# Refining an antibody against a phage protein, substitution by substitution

A proline sits in a loop of this phage protein, flanked by small polar and acidic residues. Its ring offers a compact nonpolar surface, and the starting antibody Fv rested an aromatic side chain from each of its chains against it.

Target sequence: MFLKQSRLKPYPMRRFEKTVTEEGVVKEGYAKEAETVRLELWPASSKLQSEMYGERVNDILNANANKSATIKVKDGVCIDSPTEVTHRVISKKVYTYHQVLELERVRATRGR

Starting design: VH: QVQLQQSGPGLVKPSGTLSLTCAVSGASISGNYWWSWVRQSPGRGLEWIGGILGESFRNYSPSLKSRVTMSVDQPKNQFSLHLTSVTAADTAVYYCARWDDNSAYWGQGTLVTVSS VL: DIQLTQSPSSLSVSVGDRVTITCRASQANFRALAWYQQKPGKAPKLLLYAVDRLASGVPSRFSGSGSGTDFTLTISSLQPEDFATYYCQHYVFDSFFGGGTKVEIK

This is the structural model for those sequences.
């Protein structure tokens, strides 16, 4: 089923990056430059998601994206902040005309 | 200290293009900040026009996106708003702003009047 | 599109009063809600972001709360400098402002 494009809203996305230092240490982080990903978001609330995640389900968002979207598992998305990654892609399922993602909150929007 | 200084004409003819520039001092425009334009008309309150994050992220108000472009001039440390096909409904005080989570900096505001 | 409805549209209050302003969203908000203060002739000033986080330099008498579609700005003890118009804003899905709440001297 094709997604209704008017339901997709733009969000800043930062690509997950894994680099190896000259000393051989693996460094993980997000790209400095934000890209655009267009998503339709809604809270996780399914019976299966509640069983899978337990209390963490309250930190899970579902996302619809066009099949052509380049977003991948581990990529970061700015949802609760316009400048900081607040959610990480933890799963991705690709269908004929679209894809569905799960995003988990990785930073409390209010660290102390 | 970060300062945002606005410039641009305060009078635009109907069907013309509204063009405003925001010059930034005390910080680099290439930083990880939300650069935006907001307007306020009498009796309507505040209206967000659009925003820029970094090189590639842009988001514009749905009601204005067909007429709006925003651009960055890194050498001049400036960002700009262009709104085409203006009507009297576009008469407002226009503000540029920077937001970085817990702080916001605003330009001084520019009244732009659309009139013949 | 998301509509934000602020209530009340205006308040007449005295210094020292507890002030409560509400903002209702037409759709769920994912905690991307901010509050602004604006005085005549001046640009808006950010008070709160992410529902309940104080912006830099904002006094602790300002607080925010809420979830889902209902959000509140509270001023615990109004000071003379707090007479102003207050706006809510959401910045998920598209950015929209509420219509404003004018807080004026009784």
């Amino acid at each position: 089923m094709f997604l209704k494009q008017s339901r997709l809203k733009p969000y800043p996305m930062r690509r997950f990056e894994k680099t190896v230092t000259e000393e051989g240490v693996v460094k993980e982080g997000y790209a400095k430059e934000a890209e655009t990903v267009r998503l339709e978001l809604w809270p996780a609330s399914s019976k299966l998601q509640s069983e899978m995640y337990g209390e963490r389900v309250n930190d899970i968002l579902n996302a619809n994206a066009n099949k052509s979207a380049t977003i991948k598992v581990k990529d970061g998305v700015c949802i609760d902040s316009p400048t900081e990654v607040t959610h990480r892609v933890i799963s991705k399922k690709v269908y004929t005309y679209h894809q569905v993602l799960e995003l988990e909150r990785v930073r409390a929007t209010r660290g102390r | 200290q970060v300062q945002l200084q606005q410039s641009g004409p305060g009078l635009v003819k109907p069907s013309g293009t509204l063009s405003l520039t925001c010059a930034v001092s005390g910080a680099s425009i290439s930083g990880n900040y939300w650069w935006s334009w907001v307007r306020q008309s009498p009796g309507r309150g505040l209206e967000w026009i659009g925003g820029i994050l970094g090189e590639s992220f842009r988001n514009y108000s749905p009601s204005l996106k067909s007429r709006v472009t925003m651009s960055v001039d890194q050498p001049k440390n400036q960002f700009s708003l262009h709104l085409t096909s203006v009507t009297a409904a576009d008469t407002a005080v226009y503000y540029c702003a920077r937001w970085d989570d817990n702080s916001a900096y605003w330009g001084q505001g520019t009244l732009v009047t659309v009139s013949s | 599109d998301i509509q934000l409805t602020q209530s009340p549209s205006s308040l007449s209050v005295s210094v020292g009063d507890r002030v409560t302003i509400t903002c209702r969203a037409s759709q769920a908000n994912f905690r991307a809600l901010a509050w602004y203060q604006q005085k005549p002739g001046k640009a808006p000033k950010l008070l709160l972001y992410a529902v309940d986080r104080l912006a830099s330099g904002v006094p602790s008498r300002f607080s925010g709360s809420g979830s889902g579609t209902d959000f509140t700005l509270t001023i615990s003890s109004l000071q003379p400098e707090d007479f102003a118009t207050y706006y809510c804003q959401h910045y998920v899905f598209d950015s929209f402002f509420g219509g404003g709440t004018k807080v004026e001297i009784k």

Binder residues are marked HC (heavy chain) or LC (light chain), and numbering runs sequentially along each chain, without an antibody numbering scheme. Every structure and outcome here is a computational prediction, untested by experiment. Each variant was built on the best design so far and compared with it.

## 1. HC Phe57 to Tyr and HC Asp101 to Ser

HC Phe57, in CDR-H2, lay against the target's Pro10, Tyr11, Pro12 and Thr36. HC Asp101, in CDR-H3, hydrogen-bonded to target Ser81. The modelled interface deteriorated, and the starting design was retained. The variant had no reliable binding position, so neither new side chain's contacts could be read.

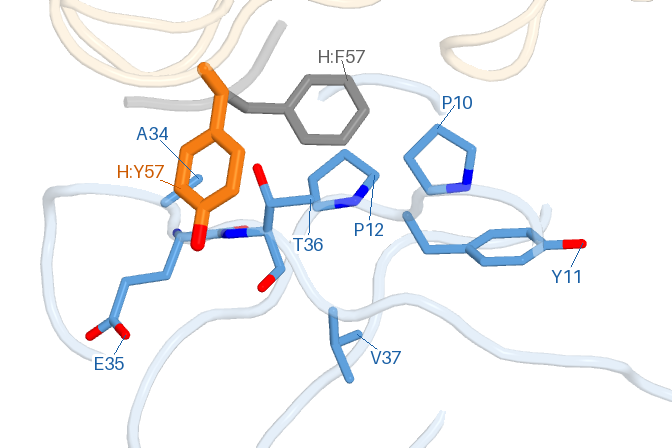
HC Phe57 (gray) to Tyr (orange), overlaid on the earlier pose, near target Pro10, Tyr11, Pro12 and Thr36 (blue). The close-ups each come from a single predicted structure, whose polar contacts are dashed; only those that persist from model to model count as bonds in the text.

## 2. HC Phe57 to Tyr and LC Phe30 to Tyr

The same HC substitution was paired with one in CDR-L1, where LC Phe30 covered the target's Leu41, Pro43 and Leu61. The pair was predicted to be deleterious. Again the antibody could not be placed with confidence. Burying a hydroxyl in a nonpolar patch can be costly, but this variant could not show whether that happened.

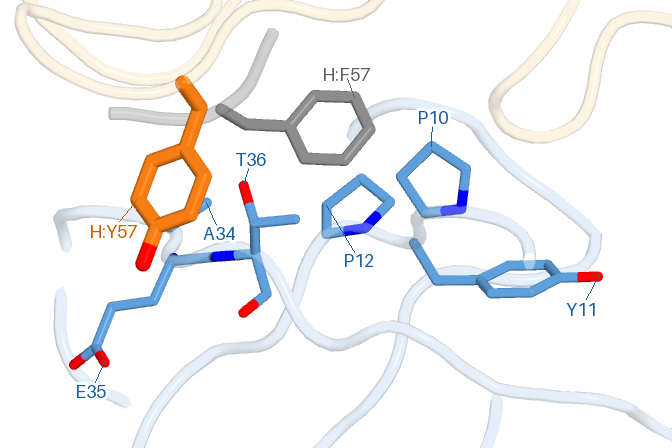
HC Phe57 to Tyr, superimposed on the earlier pose beside target Pro10, Pro12 and Thr36.

## 3. HC Phe57 to Tyr

Here the ring lying on target Pro10 to Pro12 gained a hydroxyl, and nothing else changed. The predicted effect was negative, with no dependable pose. In the starting background, this substitution was therefore enough to cause a predicted loss.

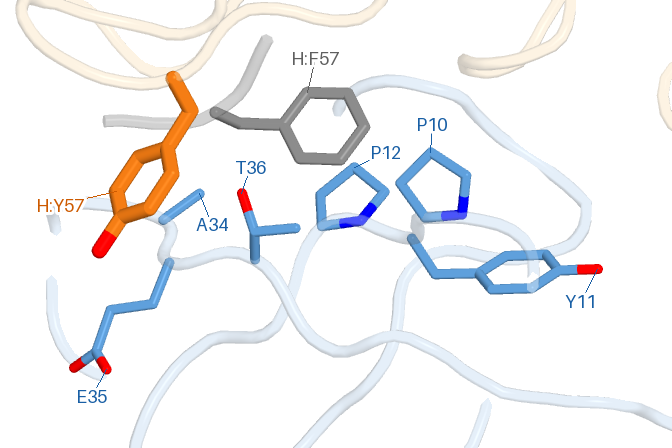
HC Phe57 to Tyr on the earlier pose, with target Pro10, Tyr11, Pro12 and Thr36.

## 4. HC Phe57 to Tyr, LC Phe30 to Tyr and LC Phe93 to Ala

The substitutions of variant 2 were joined by one in CDR-L3, where LC Phe93 only grazed target Tyr11. The modelled interface improved greatly, and all three were carried forward.

HC Tyr57 hydrogen-bonded to the backbone of target Pro10 and packed against Pro12, Ala34, Glu35 and Thr36. LC Ala93 nestled against target Lys9, Pro10 and Tyr11, while LC Tyr30 made no consistent contact. HC Asn32 gained a hydrogen bond to target Glu84, and HC Asp101 lost its bond to Ser81.

Only LC Ala93 separated this variant from variant 2, so it made the difference in that background. Removing the bulky ring probably let the target's strand sit closer. Whether the alanine needed the two tyrosines was not tested.

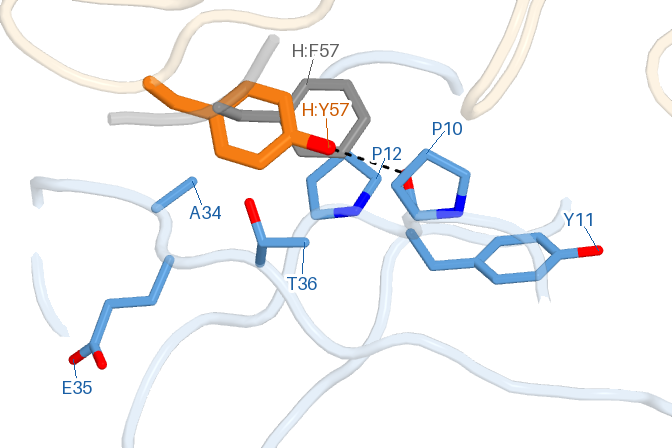
HC Phe57 to Tyr among target Pro10, Pro12, Ala34, Glu35 and Thr36.

## 5. HC Asn32 to Gln and LC Arg31 to Pro

HC Asn32, in CDR-H1, hydrogen-bonded to the target's Arg14, Glu84 and the backbone of Thr83. LC Arg31, in CDR-L1, lay against target Asp80, close to the like-charged Arg105. The result was a large predicted loss, with no credible pose. A longer amide may have fitted poorly, or proline may have distorted its loop; the two could not be separated.

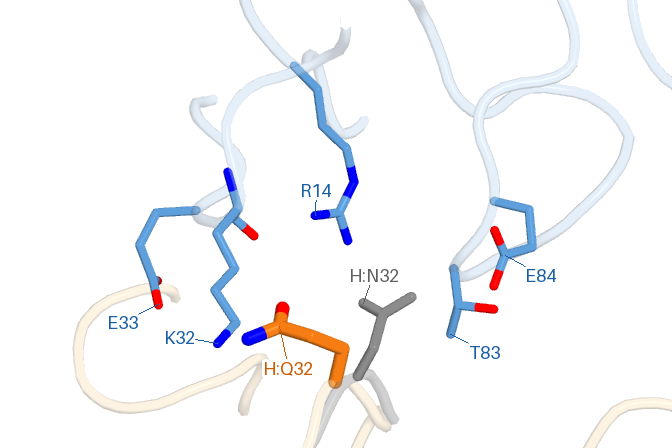
HC Asn32 to Gln, overlaid on the earlier pose near target Arg14, Thr83 and Glu84.

## 6. HC Asn32 to Asp

This substitution kept the shape of the residue bonded to target Arg14, Thr83 and Glu84, but made it negative. It was predicted to be neutral and was not adopted. HC Asp32 only brushed target Thr83, while HC Leu53 gained contact with Ala34. The lost hydrogen bonds apparently contributed little overall, perhaps because water could replace them.

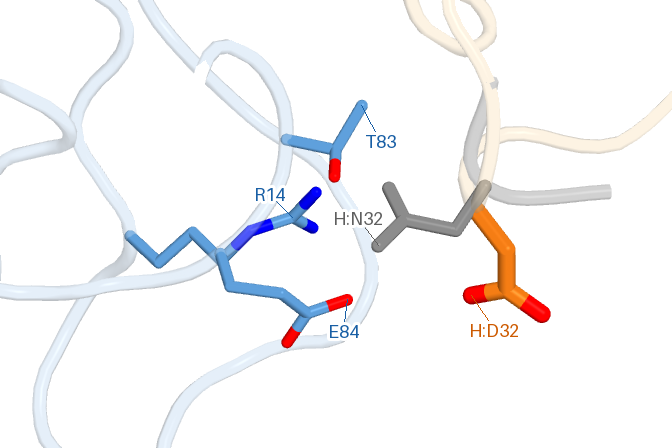
HC Asn32 to Asp beside target Arg14, Thr83 and Glu84.

## 7. HC Leu53 to Phe, HC Gly54 to Tyr and HC Tyr57 to Lys

All three positions lay in CDR-H2. HC Leu53 packed against target Pro12 and Thr83, HC Gly54 skimmed Glu33, and HC Tyr57 spanned Pro10, Pro12 and Ala34 to Thr36. The modelled interface deteriorated sharply.

The antibody shifted position. HC Phe53 met target Pro12 and Ala34, HC Tyr54 found no lasting partner, and HC Lys57 hardly reached Thr36. HC Asn32 also lost its bonds to target Arg14 and Glu84. Trading a flat ring for a flexible, charged chain was a plausible cause, though not an isolated one.

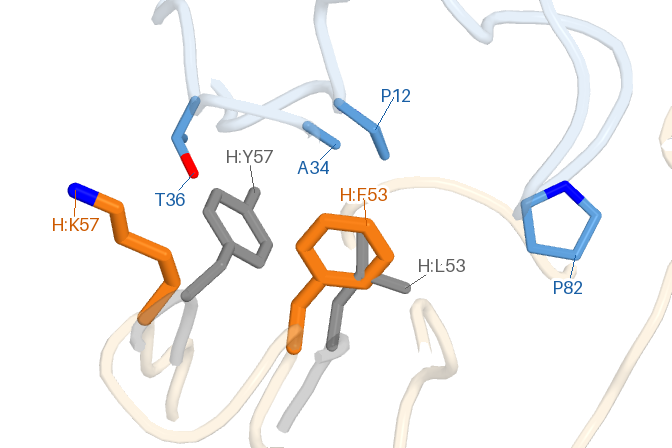
HC Tyr57 to Lys and HC Leu53 to Phe, with the old binder overlaid on the new pose, near target Pro12, Ala34 and Thr36.

## 8. LC Asn29 to Tyr

LC Asn29, in CDR-L1, had no regular contact with the target. Its replacement was expected to hurt and was dropped. The tyrosine found no steady partner either. Elsewhere, LC Asp1 formed a salt bridge with target Lys9, LC Ala32 met Asp80, and LC Arg31 approached the like-charged Arg112. These mixed changes did not clearly explain the loss.

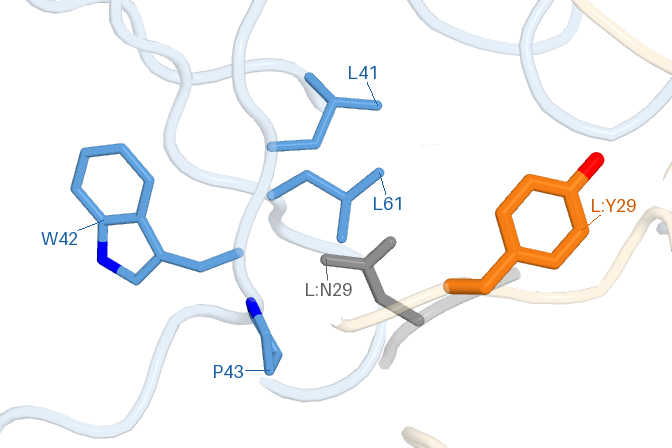
LC Asn29 to Tyr, shown with target Leu41, Trp42, Pro43 and Leu61.

## 9. HC Gly54 to Tyr and LC Val92 to Thr

HC Gly54 lightly touched target Glu33, and LC Val92, in CDR-L3, sat among Tyr11, Ile79, Ser81 and Pro82. The modelled interface was about as good as before, so neither substitution was kept.

HC Tyr54 lay against target Lys32 and Glu33. LC Thr92 hydrogen-bonded to the backbone of target Ile79 and kept the valine's contacts except Tyr11. Additional contacts thus brought no predicted gain. The result also suggested that HC Tyr54 alone had not caused the loss in variant 7.

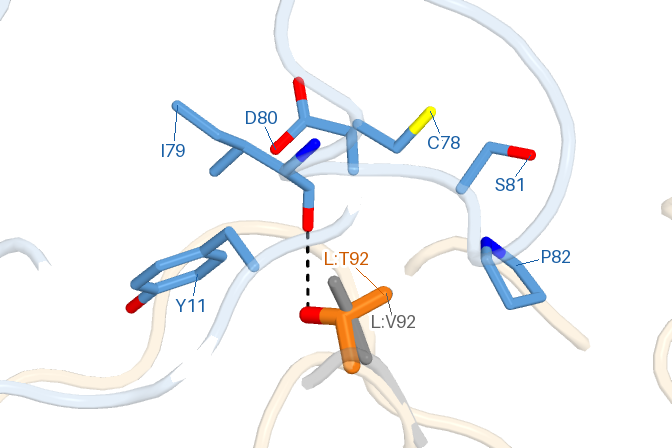
LC Val92 to Thr with target Tyr11, Ile79, Ser81 and Pro82.

## 10. HC Asn32 to Gln, HC Ser56 to Thr and LC Asn29 to Lys

HC Asn32 bonded to target Arg14, Thr83 and Glu84, and HC Ser56, in CDR-H2, to Glu33. LC Asn29 had no stable partner. Together the substitutions were predicted to be strongly deleterious, leaving the antibody's placement uncertain. HC Gln32 also appeared in variant 5, which made it a suspect, but both times it came with other changes.

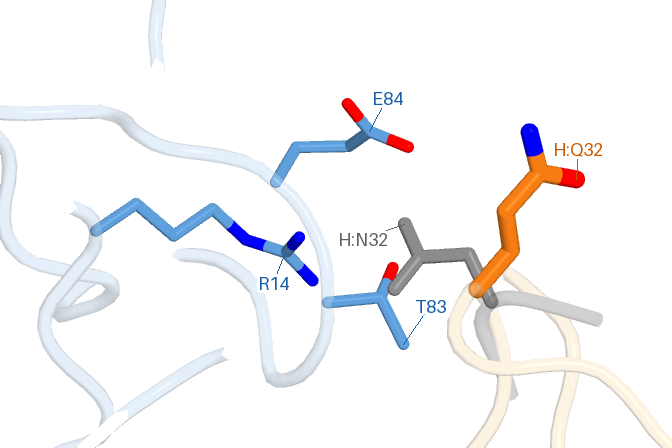
HC Asn32 to Gln, superimposed on the earlier pose by target Arg14, Thr83 and Glu84.

## 11. HC Asn32 to Asp and LC Tyr49 to Ile

The substitution at the hydrogen-bonding HC Asn32 was combined with one at LC Tyr49, a framework residue without steady target contact. The predicted effect was negligible, and the best design so far stood. HC Asp32 again only grazed target Thr83. LC Ile49 reached target Pro82, but LC Val92 lost contact with Ser81 and Pro82, so one contact with the proline may simply have replaced another.

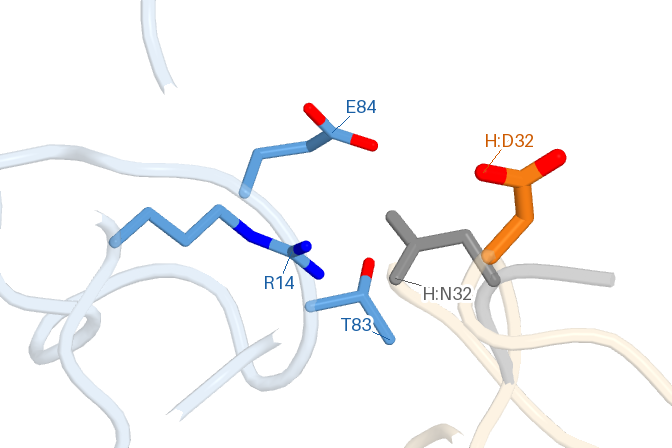
HC Asn32 to Asp near target Arg14, Thr83 and Glu84.

## 12. HC Tyr33 to Ala

HC Tyr33, in CDR-H1, made only glancing contact with target Thr83. Removing its ring was predicted to be neutral, and the tyrosine stayed. The alanine touched the same residue just as lightly, suggesting that the ring did little at the interface. HC Asn32 lost its bonds to target Arg14 and Glu84, another hint that they were dispensable.

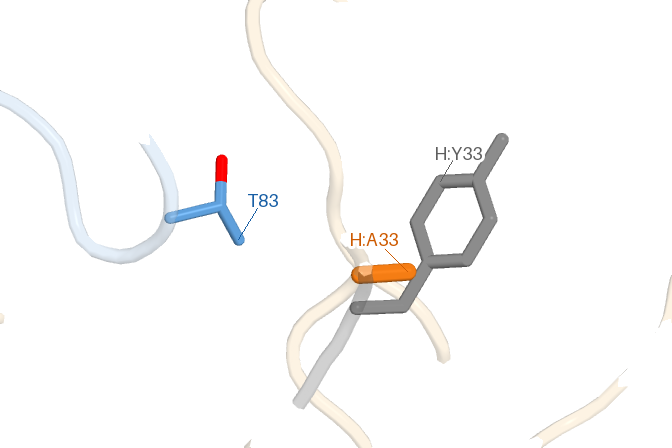
HC Tyr33 to Ala next to target Thr83.

## 13. HC Trp34 to Tyr

HC Trp34, in CDR-H1, rested on target Pro82 and hydrogen-bonded to its backbone. The substitution was predicted to be beneficial and joined the best design so far.

HC Tyr34 kept the packing without the hydrogen bond. In CDR-H2, HC Leu53 and HC Ser56 gained contacts with target Ala34, and HC Tyr57 traded Ala34 and Glu35 for packing on Pro10. Aromatic faces suit proline rings, and the smaller tyrosine may have preserved that pairing while letting the neighboring loop settle.

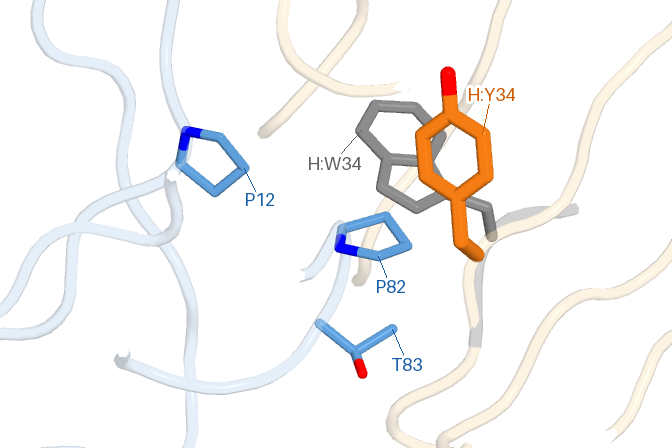
HC Trp34 to Tyr with target Pro12, Pro82 and Thr83.

## 14. HC Asn59 to Arg and LC Asp94 to Ser

HC Asn59, in CDR-H2, touched target Pro10, while LC Asp94, in CDR-L3, formed a salt bridge with Lys9. A large predicted loss followed, and both were discarded.

HC Arg59 still touched target Pro10 and added a hydrogen bond to Thr36, but LC Ser94 held no steady contact. Removing a negative charge and adding a positive one near target Lys9 probably outweighed the new bond, although neither change was tested alone.

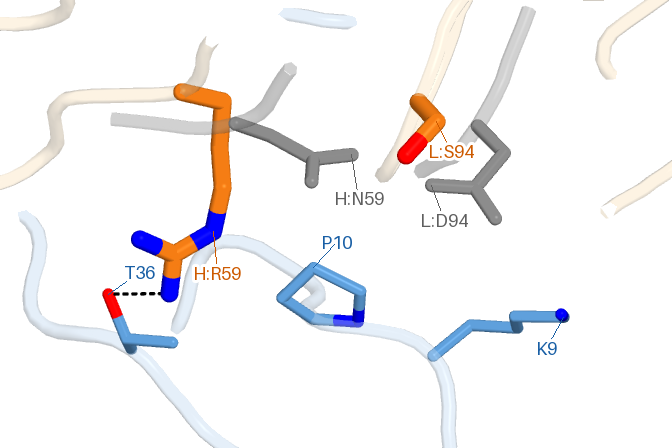
HC Asn59 to Arg and LC Asp94 to Ser around target Lys9, Pro10 and Thr36.

## 15. HC Asn102 to Gln and LC Ala50 to Leu

HC Asn102, in CDR-H3, had no consistent target contact, and LC Ala50, in CDR-L2, scarcely reached target Asp80. The modelled interface improved, and both substitutions were carried forward.

LC Leu50 packed against target Asp80, and LC Arg31 gained a salt bridge with it, though LC Tyr91 lost a bond to its backbone. HC Gln102 merely brushed target Arg112. The leucine may have filled a gap and shielded the charge pair from water, but its share of the gain was not isolated.

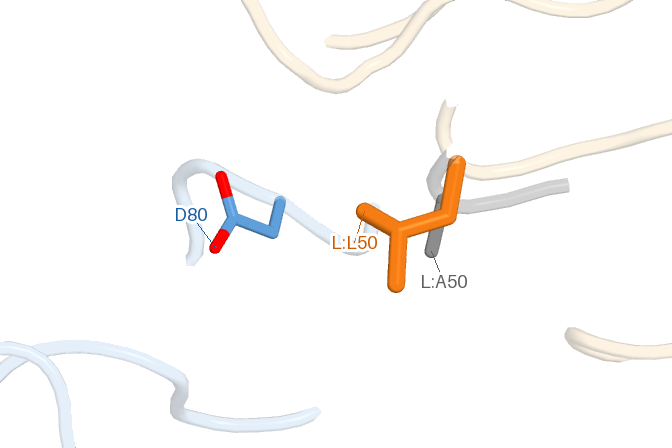
LC Ala50 to Leu beside target Asp80.

## 16. LC Val92 to Thr

LC Val92 still sat among target Tyr11, Ile79, Ser81 and Pro82. On its own, threonine was expected neither to help nor to hurt, so valine remained. As in variant 9, it gained a hydrogen bond to the backbone of target Ile79 and lost Tyr11. The two side chains are nearly the same shape, and the new bond may have just offset the lost packing.

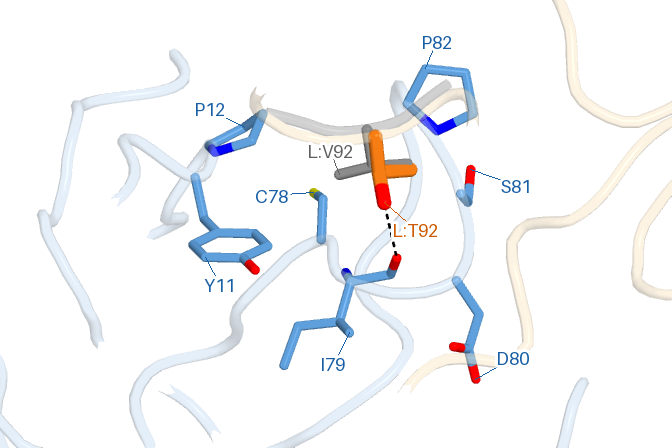
LC Val92 to Thr among target Tyr11, Ile79, Ser81 and Pro82.

## 17. HC Asn32 to Ser, HC Tyr33 to Trp and LC Val92 to Asp

HC Asn32 bonded to target Arg14 and Glu84, HC Tyr33 skimmed Thr83, and LC Val92 filled the space by Tyr11, Ile79, Ser81 and Pro82. The predicted effect was strongly negative, and no trustworthy pose emerged. A charge in the valine's largely nonpolar surroundings was a plausible cause, but the HC substitutions could also have contributed.

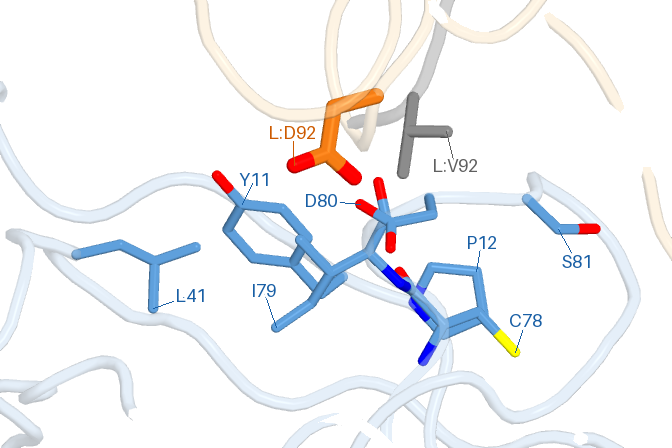
LC Val92 to Asp, overlaid on the earlier pose near target Tyr11, Ile79, Asp80 and Ser81.

## What the predictions favor for this target

Variant 15 was the best design overall, with a confidently modelled interface and a large predicted gain over the start. It carried HC Tyr34, Tyr57 and Gln102, and LC Tyr30, Leu50 and Ala93.

Final design: VH: QVQLQQSGPGLVKPSGTLSLTCAVSGASISGNYYWSWVRQSPGRGLEWIGGILGESYRNYSPSLKSRVTMSVDQPKNQFSLHLTSVTAADTAVYYCARWDDQSAYWGQGTLVTVSS VL: DIQLTQSPSSLSVSVGDRVTITCRASQANYRALAWYQQKPGKAPKLLLYLVDRLASGVPSRFSGSGSGTDFTLTISSLQPEDFATYYCQHYVADSFFGGGTKVEIK

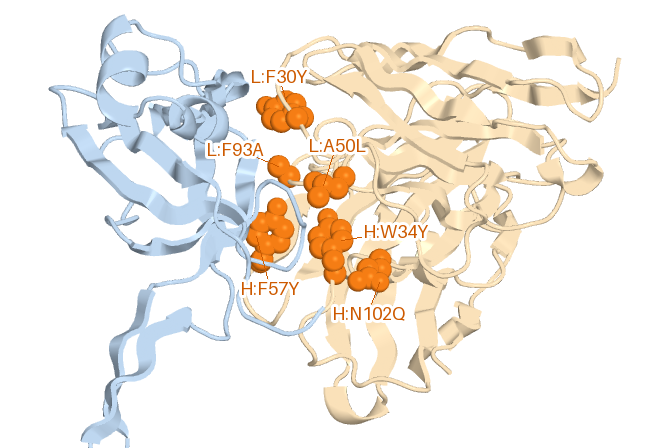
The whole final complex, with the target pale blue, the binder pale orange and the side chains that differ from the start as orange spheres.

The predictions favored aromatic rings against the target's prolines: HC Tyr34 and LC Tyr91 on Pro82, and HC Tyr57 on Pro10 and Pro12. That last tyrosine was favorable only in designs that also had the small LC Ala93 beside target Tyr11. At LC 92, a compact, uncharged, branched side chain suited the space by target Ile79, with valine and threonine about equal.

Around this core, the favored design paired LC Asp94 and LC Asp1 with target Lys9, and enclosed target Asp80 with LC Leu50 and LC Arg31. HC Glu55 and HC Ser56 held target Glu33 through hydrogen bonds.

The predictions argued against bulk at LC 93 alongside the new tyrosines, and against tyrosine at LC 29. With less certainty, since they came in combinations, they disfavored lysine at HC 57, glutamine at HC 32, aspartate at LC 92 and a more positive surface facing target Lys9. Extra hydrogen bonds alone were a poor guide, and close fit around the prolines appeared to matter more.